The binder covers a patch of β-strands and adjoining loops on a LytTR family transcriptional regulator from Sphingobacteriaceae. This surface mixes exposed hydrophobic side chains with charged ones and an accessible stretch of backbone. The binder is a 116-residue nanobody (VHH). All structures and binding effects described here, however plausible, are computed rather than measured.

Target sequence: MQQLILNSKHVLVFEPSGSKIRIVVLEEGIESVCRKETLKNLKRFLTSKETKIFKGRLQLHKVNDAVEIIVKDKPIAIISTASLEKILNNLQ

Starting nanobody: QVQLQESGGGLVQAGGSLRLSCAASGNTSSISSMGWYRQAPGKEREFVAGIYRELPLYADSVKGRFTISRDNAKNTVYLQMNSLKPEDTAVYYCAAYNSAIRELYWGQGTQVTVSS

This is the structural model for those sequences.
């Protein structure tokens, strides 16, 4: 399990879930939203020209060298693509 | 349906310790996270500590003084509160999130009173 503190209220968690990764946003210590995706597709998103991945309650949007995290249609944080890439490399 | 039962509250002198427990019963198989929140009279509820799987998280105001832990076999979360201050006086509520049905459950609360 890998984690990234986003701000005083939110934590981003990546955990193995069968053949996929379960991506979770915690809000004040409690799960708010989650999404399952393969590690392969997550890494491809970082290197591709597509600016958005996922639809629904959790979305990731690339902006320059950063990834904006959208929860229930609200941007809650922005992290560097380098930080996300480091997390994904540690999940292998 | 999940029921949460808090226990361990009470009256304690400043500098003292208390241990809160929250036991979850009912449909508990998909509880992903549990946590503690508190509300003092005339104030908004605030986050104290939470645990996602084995990952503990703390509010800045309690870091180093409070420790959250979880017994997964019993679906119970504990809050060890050390070095208590009068500012910690509040009703402490347990919360649990069931990820399968996307529902958040609350306990009835337990009073913690820290006297100077």
């Amino acid at each position: 399990m890998q984690q990234l503190i986003l701000n005083s209220k939110h934590v981003l968690v990546f955990e193995p879930s069968g053949s996929k990764i379960r991506i979770v946003v915690l809000e004040e210590g409690i799960e708010s939203v989650c999404r399952k995706e393969t590690l392969k597709n997550l890494k491809r998103f970082l290197t591709s020209k597509e600016t958005k991945i996922f639809k629904g309650r959790l979305q990731l949007h690339k902006v320059n060298d950063a990834v904006e995290i959208i929860v229930k249609d609200k941007p809650i944080a922005i992290i560097s693509t380098a930080s996300l890439e480091k997390i994904l490399n540690n999940l292998q | 349906q999940v029921q949460l039962q808090e226990s361990g509250g009470g009256l304690v002198q400043a500098g003292g310790s208390l241990r809160l427990s929250c036991a979850a019963s009912g449909n508990t198989s998909s509880i992903s996270s549990m946590g503690w929140y508190r509300q003092a009279p005339g104030k908004e509820r605030e986050f104290v500590a939470g645990i996602y799987r084995e990952l503990p998280l703390y509010a800045d105001s309690v870091k180093g003084r409070f420790t959250i832990s979880r017994d997964n076999a019993k679906n119970t979360v504990y809050l060890q509160m050390n070095s208590l201050k009068p500012e910690d006086t509040a009703v402490y509520y347990c919360a649990a999130y069931n990820s399968a049905i996307r529902e958040l459950y609350w306990g009835q609360g337990t009073q913690v009173t820290v006297s100077s």

Numbering runs sequentially along each chain, without an antibody scheme, and every swap is in the nanobody. In the starting model, CDR2 lies over target M1, Q3, V11, V13, E15, R22, V24 and L26. CDR1, CDR3 and framework residues Y37 and F47 meet target E28 through E31, and CDR3 also reaches target R57. Each variant is made from the running best, initially the starting design, and compared with it.

## Variant 1

Y52I+S99D gives a large predicted loss, and the model cannot place the variant reliably. In CDR2, Y52 normally rests against target M1, V13, E15, V24 and L26 and hydrogen-bonds to E15 and R22. Isoleucine offers neither ring nor hydroxyl. S99 in CDR3 only grazes target R22 and E31, so Y52I is the likelier cause, though the swaps are not separated.

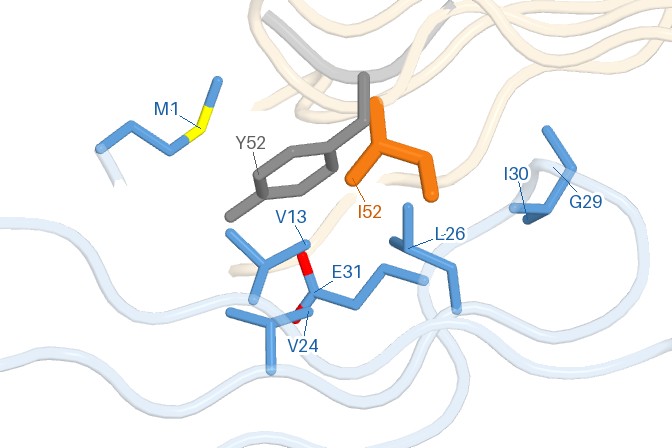
Y52I overlaid on the earlier pose near target M1, V13, V24 and L26, with the old side chain gray, the new one orange and target residues blue. Dashes in these pictures mark polar contacts in a single prediction; the text goes by what most predictions agree on, which may be fewer bonds.

## Variant 2

G50K+Y97R+S99T underperforms badly in silico, with no dependable binding mode. Y97 in CDR3 had lain against target I30 and E31, and arginine replaces its ring with a flexible, charged chain. G50 in CDR2 skims target G29, where lysine may not fit. Either change could be responsible, and a contribution from the milder S99T is not excluded.

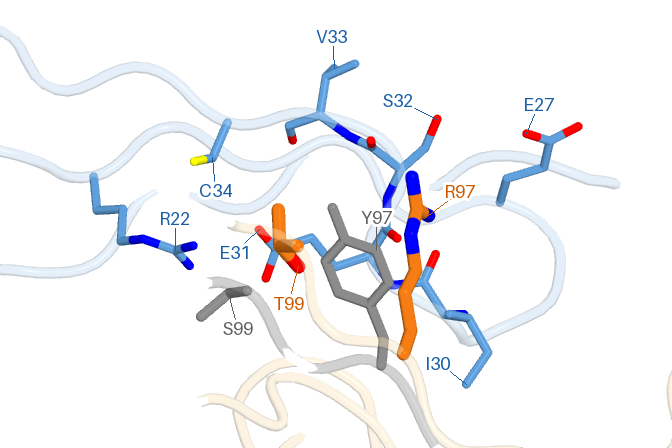
Y97R and S99T overlaid on the earlier pose, with target R22, I30 and E31.

## Variant 3

S33T+Y52I+Y97N brings another large predicted loss and an uncertain pose. S33 in CDR1 had touched target I30 and hydrogen-bonded to the E31 backbone, which threonine could in principle still do. The removal of both interface tyrosines is the more obvious suspect.

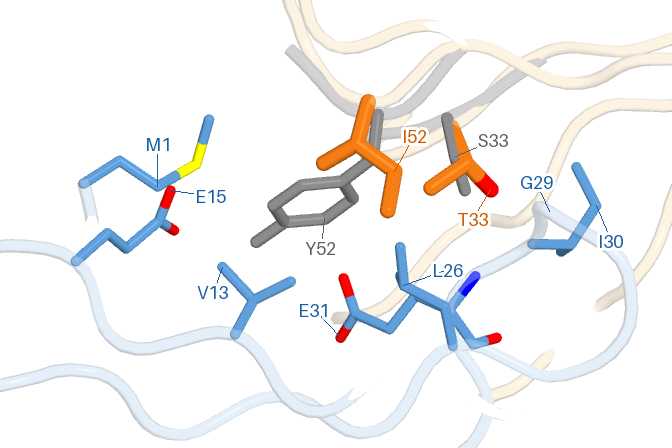
Y52I and S33T overlaid on the earlier pose, with target V13, E15, L26, I30 and E31.

## Variant 4

With S32E+Y52F+L55I, the predicted loss is large and no convincing complex emerges. Nanobody S32 had hydrogen-bonded to target E31, which a glutamate may instead repel. F52 lacks the hydroxyl for target E15 and R22, and I55 reshapes a CDR2 side chain that met target M1 and Q3. Their separate effects are unknown.

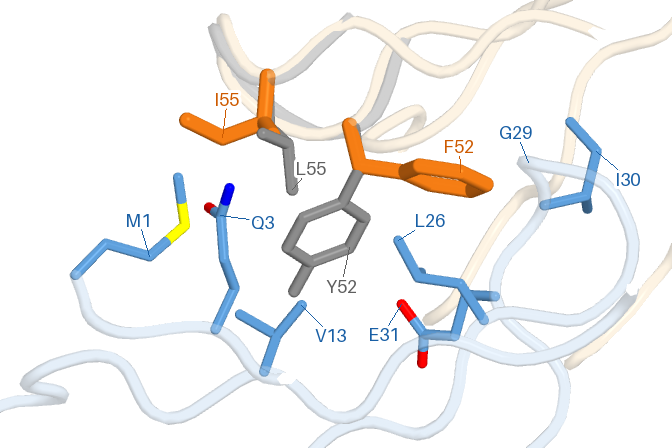
Y52F and L55I overlaid on the earlier pose, with target M1, Q3, V13 and L26.

## Variant 5

S30G leaves predicted binding essentially unchanged and is not kept. Neither serine nor glycine at this CDR1 position holds a lasting contact. Nearby, nanobody S32 loses its hydrogen bond to target E31, and S33 loses its hold on target I30 and the E31 backbone. These losses carry no evident cost here.

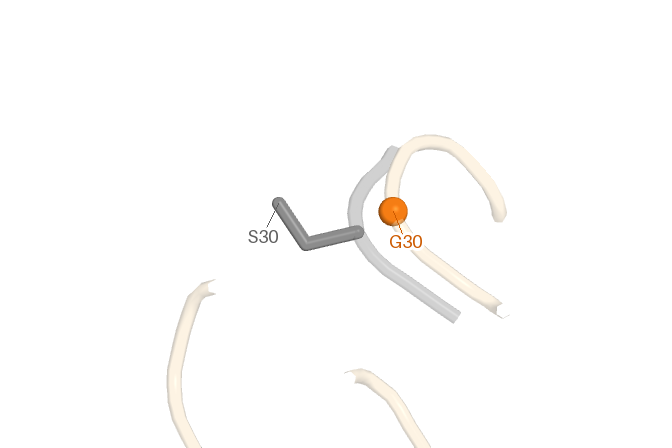
S30G, with no target residue near enough to be drawn.

## Variant 6

Y97N alone causes a large predicted loss, leaving the nanobody's position unresolved. The tyrosine had covered target I30 and E31, and asparagine is probably too short and polar to do the same. This swap would be enough to account for variant 3, and it strengthens the suspicion about Y97R in variant 2.

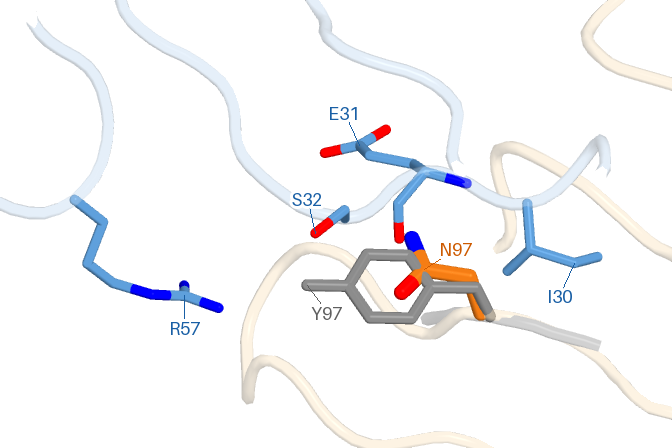
Y97N, with target I30, E31, S32 and R57.

## Variant 7

M34N outperforms the starting design in silico and becomes the running best. Both methionine and asparagine at this CDR1 position merely brush target G29 and I30, so the contacts do not explain the gain. An effect on loop conformation is possible.

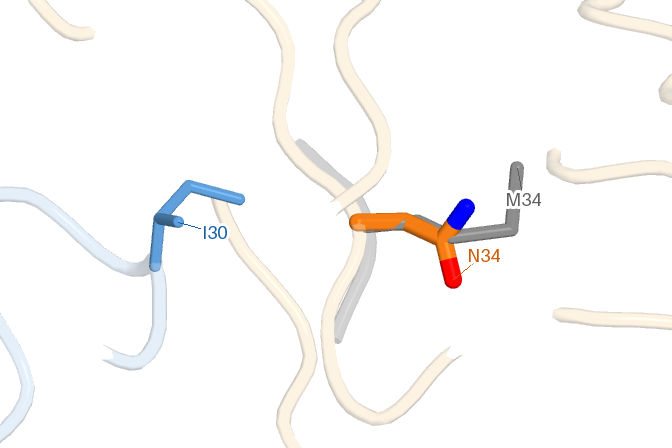
M34N beside target I30.

## Variant 8

Y52F+R53K+A95G underperforms the running best by a wide margin in silico. F52 retains the ring's contacts with the target but loses the hydrogen bonds to E15 and R22. Its neighbor K53 touches target M1 and no longer makes the salt bridge that R53 made with E15. Position 95 in CDR3 remains at the fringe of target I30. Together, these changes suggest that hydrophobic contact cannot replace the polar bonds around target E15.

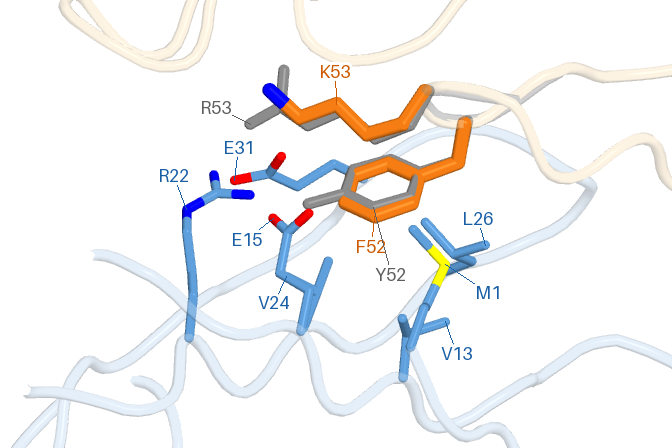
Y52F and R53K, with target M1, V13, E15, R22, V24 and L26.

## Variant 9

S32V+I101L produces a large predicted loss. Valine cannot make serine's hydrogen bond to target E31, while position 101 in CDR3 stays clear of the target. Nanobody S33 also lets go of target I30 and the E31 backbone, and R102 stops resting on target R57. New contacts of R53 with target E15 and L104 with target I30 do not compensate. A weaker CDR1 grip may contribute, although variant 5 tolerated similar losses.

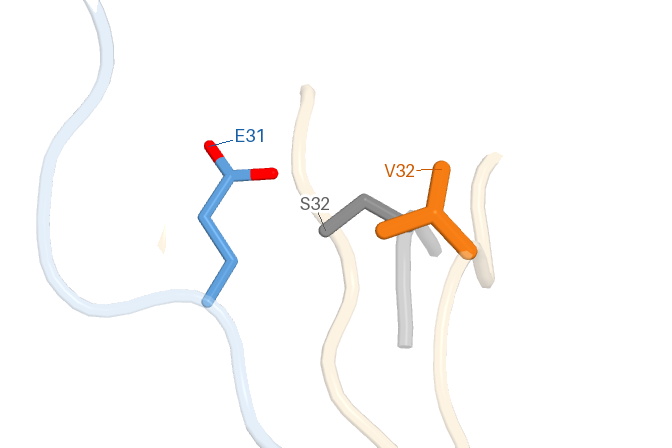
S32V beside target E31.

## Variant 10

S30G, now tested alongside N34, gives a predicted loss. Position 30 again makes no persistent contact, but nanobody S32 loses its bond to target E31 and R102 its packing against target R57. Glycine may loosen CDR1, at a cost that depends on the surrounding sequence, since the same swap was neutral with M34.

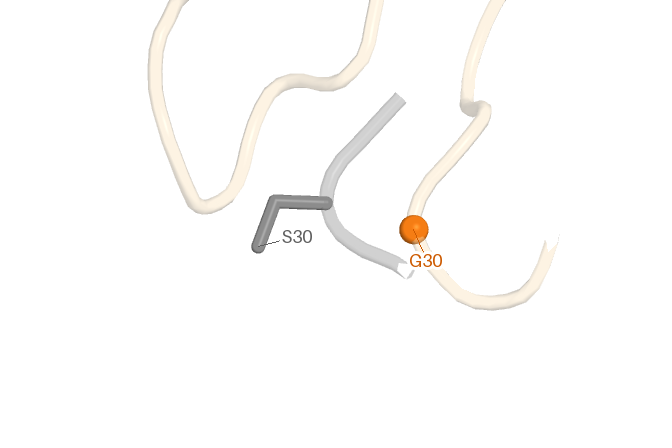
S30G, with no target residue within drawing range.

## Variant 11

S33N+P56L yields a predicted gain, and both swaps enter the running best. N33 keeps serine's contact with target I30 and its bond to the E31 backbone, and adds a hydrogen bond to the G29 backbone. The longer amide seems well suited to these exposed peptide groups. Position 56 in CDR2 stays off the target, but nearby E54 now meets target M1, while nanobody S32 loses its bond to E31. The added backbone bond is a plausible explanation, though removing the proline may also matter.

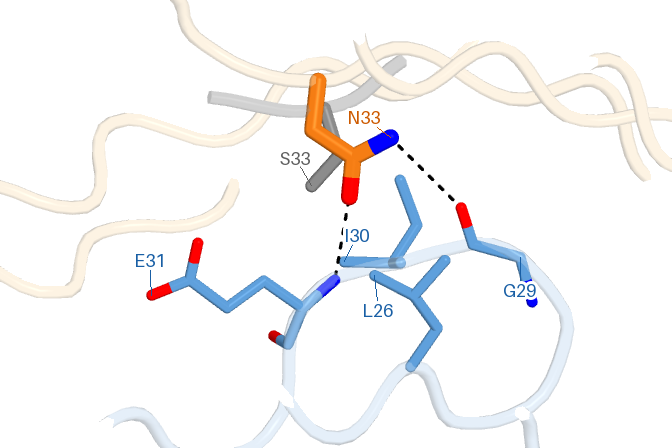
S33N, with target L26, G29, I30 and E31.

## Variant 12

R53M+Y97I underperforms heavily in silico and cannot be positioned with any certainty. R53 had touched target M1 and formed a salt bridge with E15, which uncharged methionine cannot make. I97 is hydrophobic but lacks the broad ring that covered target I30 and E31. Either swap could be the cause.

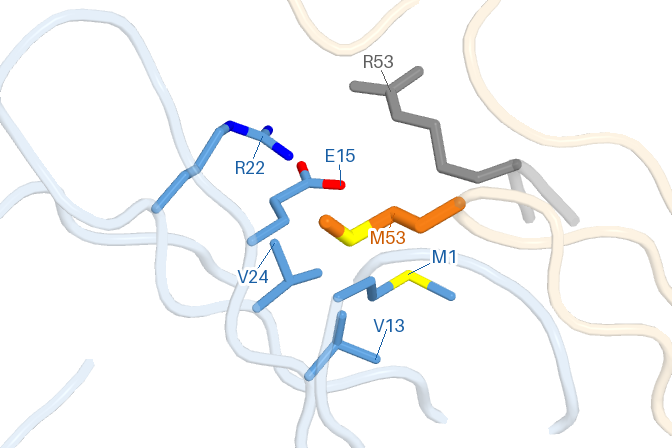
R53M overlaid on the earlier pose, with target M1, V13, E15, R22 and V24.

## Variant 13

For N34D+E54Y, the result is a predicted loss. D34 stays in marginal contact with target G29 and I30, but brings negative charge toward a loop flanked by target E28 and E31. Y54 makes less contact with target M1 than glutamate did, while Y52 regains contact with target V13. Charge at position 34 or bulk at position 54 might be unfavorable, but neither is isolated.

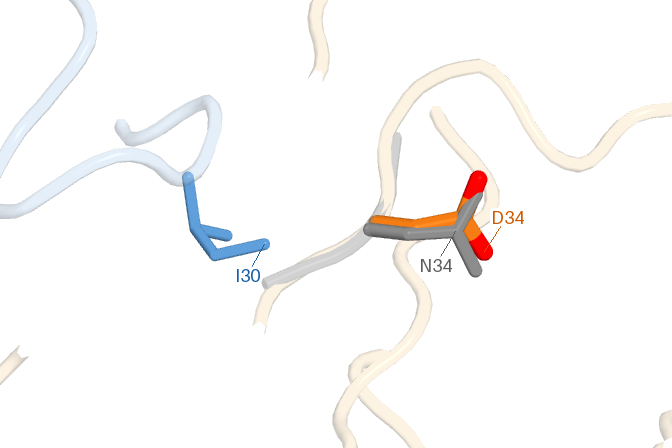
N34D beside target I30.

## Variant 14

N33S+N34M+E54T underperforms the running best in silico. Returning to S33 removes the bond to the target G29 backbone, although nanobody S32 recovers its bond to target E31. M34 remains peripheral, and T54 only skims target M1. The loss is consistent with the value of the two asparagines, but leaves the effect of E54T open.

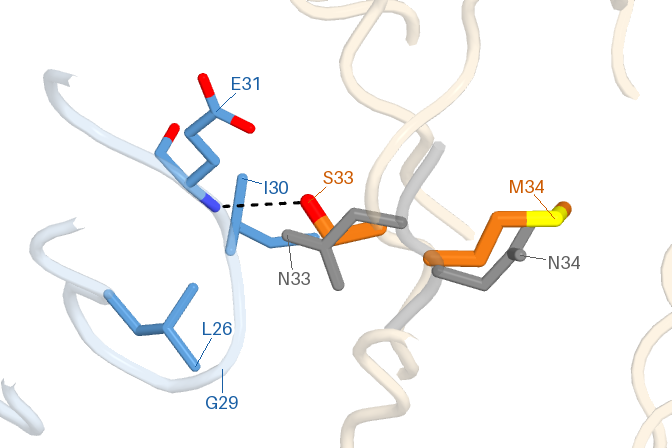
N33S and N34M, with target L26, G29, I30 and E31.

## Variant 15

Y52N+Y97R results in a large predicted loss, with no trustworthy pose. Asparagine can hydrogen-bond, but probably cannot both cover target M1, V24 and L26 and reach E15 and R22 as Y52 did. R97 again removes the ring from target I30 and E31, and its potential attraction to E31 does not rescue the pair.

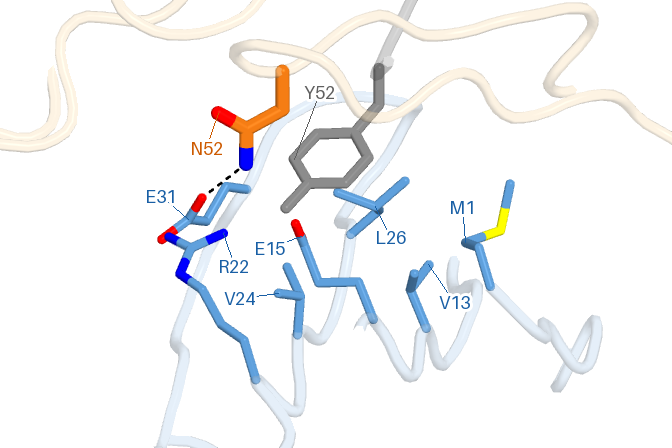
Y52N overlaid on the earlier pose, with target M1, V13, E15, R22, V24 and L26.

## Variant 16

S32V+E54T+I101L outperforms the running best in silico and replaces it. Nanobody S32 was by now only grazing target E31, so valine, which makes no lasting contact, sacrifices no hydrogen bond. That may be why two swaps that fared badly in variant 9 are tolerated here. L101 remains off the target, T54 eases away from target M1, and R53 shifts from M1 to lie against E15, keeping its salt bridge. This closer fit could underlie the gain, but the same contact appeared in variant 9, and no single swap can be credited.

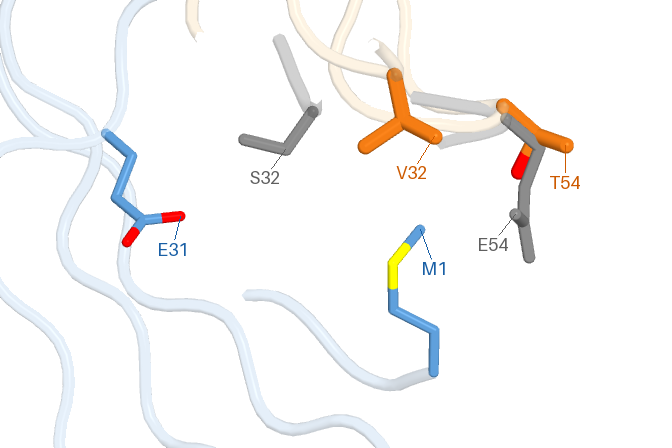
E54T and S32V, with target M1 and E31.

## Variant 17

E103D makes no appreciable predicted difference and is not carried forward. The swap shortens a CDR3 side chain while keeping its charge, and neither residue engages the target consistently.

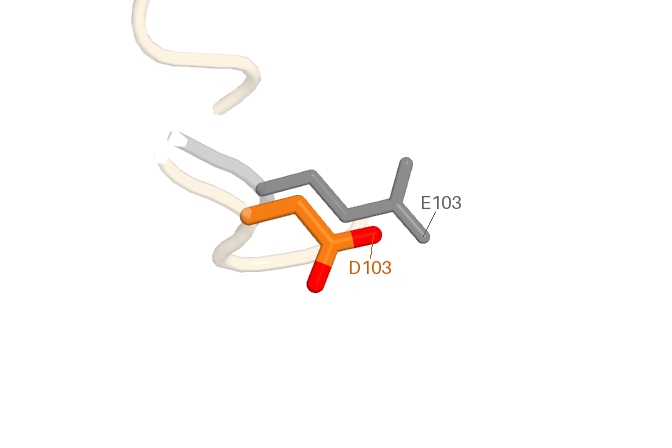
E103D, with no target residue close enough to appear.

## Variant 18

A large predicted loss follows G35P+R53N+L55F, and the binding mode becomes uncertain. N53 cannot form arginine's salt bridge with target E15, and F55 puts a larger ring where leucine met target Q3. G35, at the end of CDR1, lightly touched target I30, and proline could distort the backbone there. Any of these might contribute.

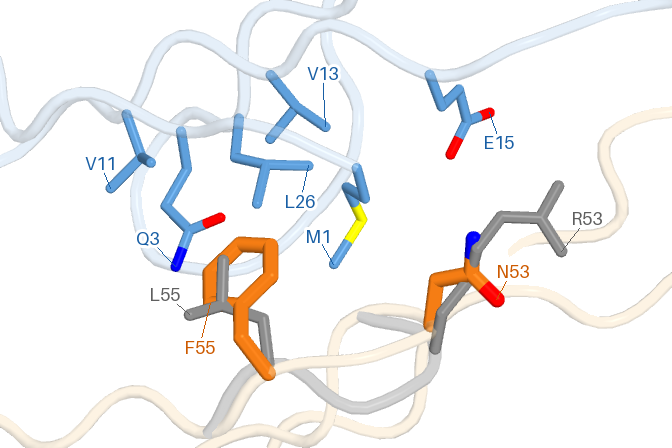
L55F and R53N overlaid on the earlier pose, with target M1, Q3, V11, V13 and E15.

## Variant 19

G35I+L104D underperforms sharply in silico, without a well-defined complex. Both positions face target I30. Isoleucine may crowd the space left by G35, while aspartate replaces the hydrophobic contact of L104 in CDR3 with a charge. The two effects cannot be told apart.

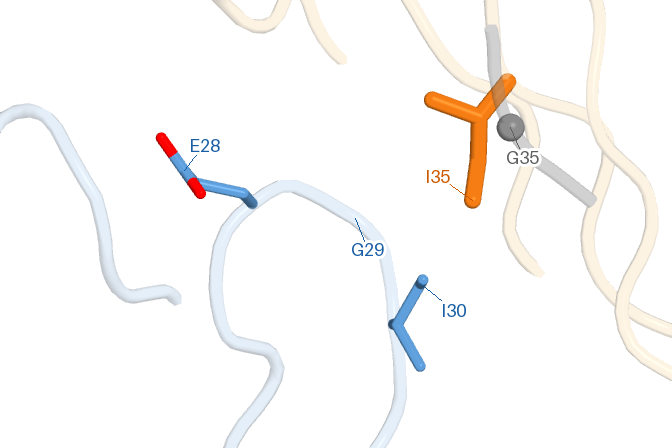
G35I, with target E28, G29 and I30.

## What the predictions favor

The best design overall is variant 16, which carries S32V+S33N+M34N+E54T+P56L+I101L. It far outperforms the starting design in silico, and its interface is modelled with confidence.

Final nanobody: QVQLQESGGGLVQAGGSLRLSCAASGNTSSIVNNGWYRQAPGKEREFVAGIYRTLLLYADSVKGRFTISRDNAKNTVYLQMNSLKPEDTAVYYCAAYNSALRELYWGQGTQVTVSS

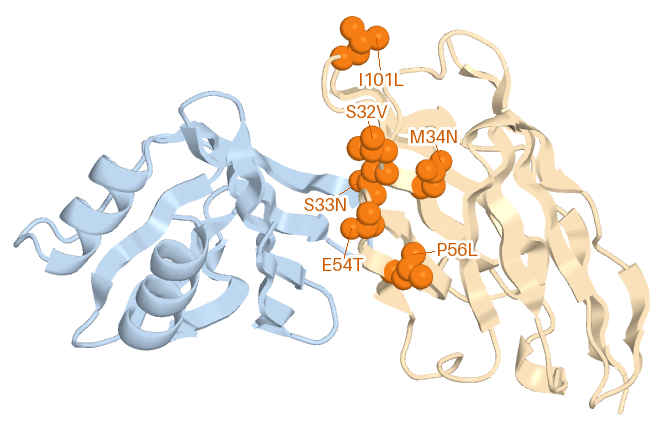
The final complex, with the target pale blue, the nanobody pale orange and side chains that differ from the start as orange spheres.

On the target's strands, the predictions favor tyrosine at nanobody position 52, covering the hydrophobic patch of M1, V13, V24 and L26 while bonding to E15 and R22. They favor arginine at position 53 to pair with target E15, despite the like charge of nearby R22. Every variant that alters either residue shows a large predicted loss, though always in company with other swaps. Nanobody L55 and L57 extend this surface to target Q3 and V11.

Along target E28 to E31, the favored design combines backbone hydrogen bonds with hydrophobic cover. Nanobody N33 bonds to the G29 and E31 backbone and Y37 to that of E28, while F47 lies over E28 and G29. Y97 and L104 enclose target I30, with the strongest single-swap evidence supporting the ring at position 97. Asparagine is preferred over methionine at position 34, for reasons the contacts do not reveal.

The predictions argue against removing either Y52 or Y97, giving up the salt bridge to target E15, or putting small polar or charged residues in place of those covering target I30. More tentatively, they discourage enlarging nanobody G35 or G50. Peripheral positions such as 30, 32, 54 and 101 need retesting in each new background, because the same swaps can fare differently as the loops around them change.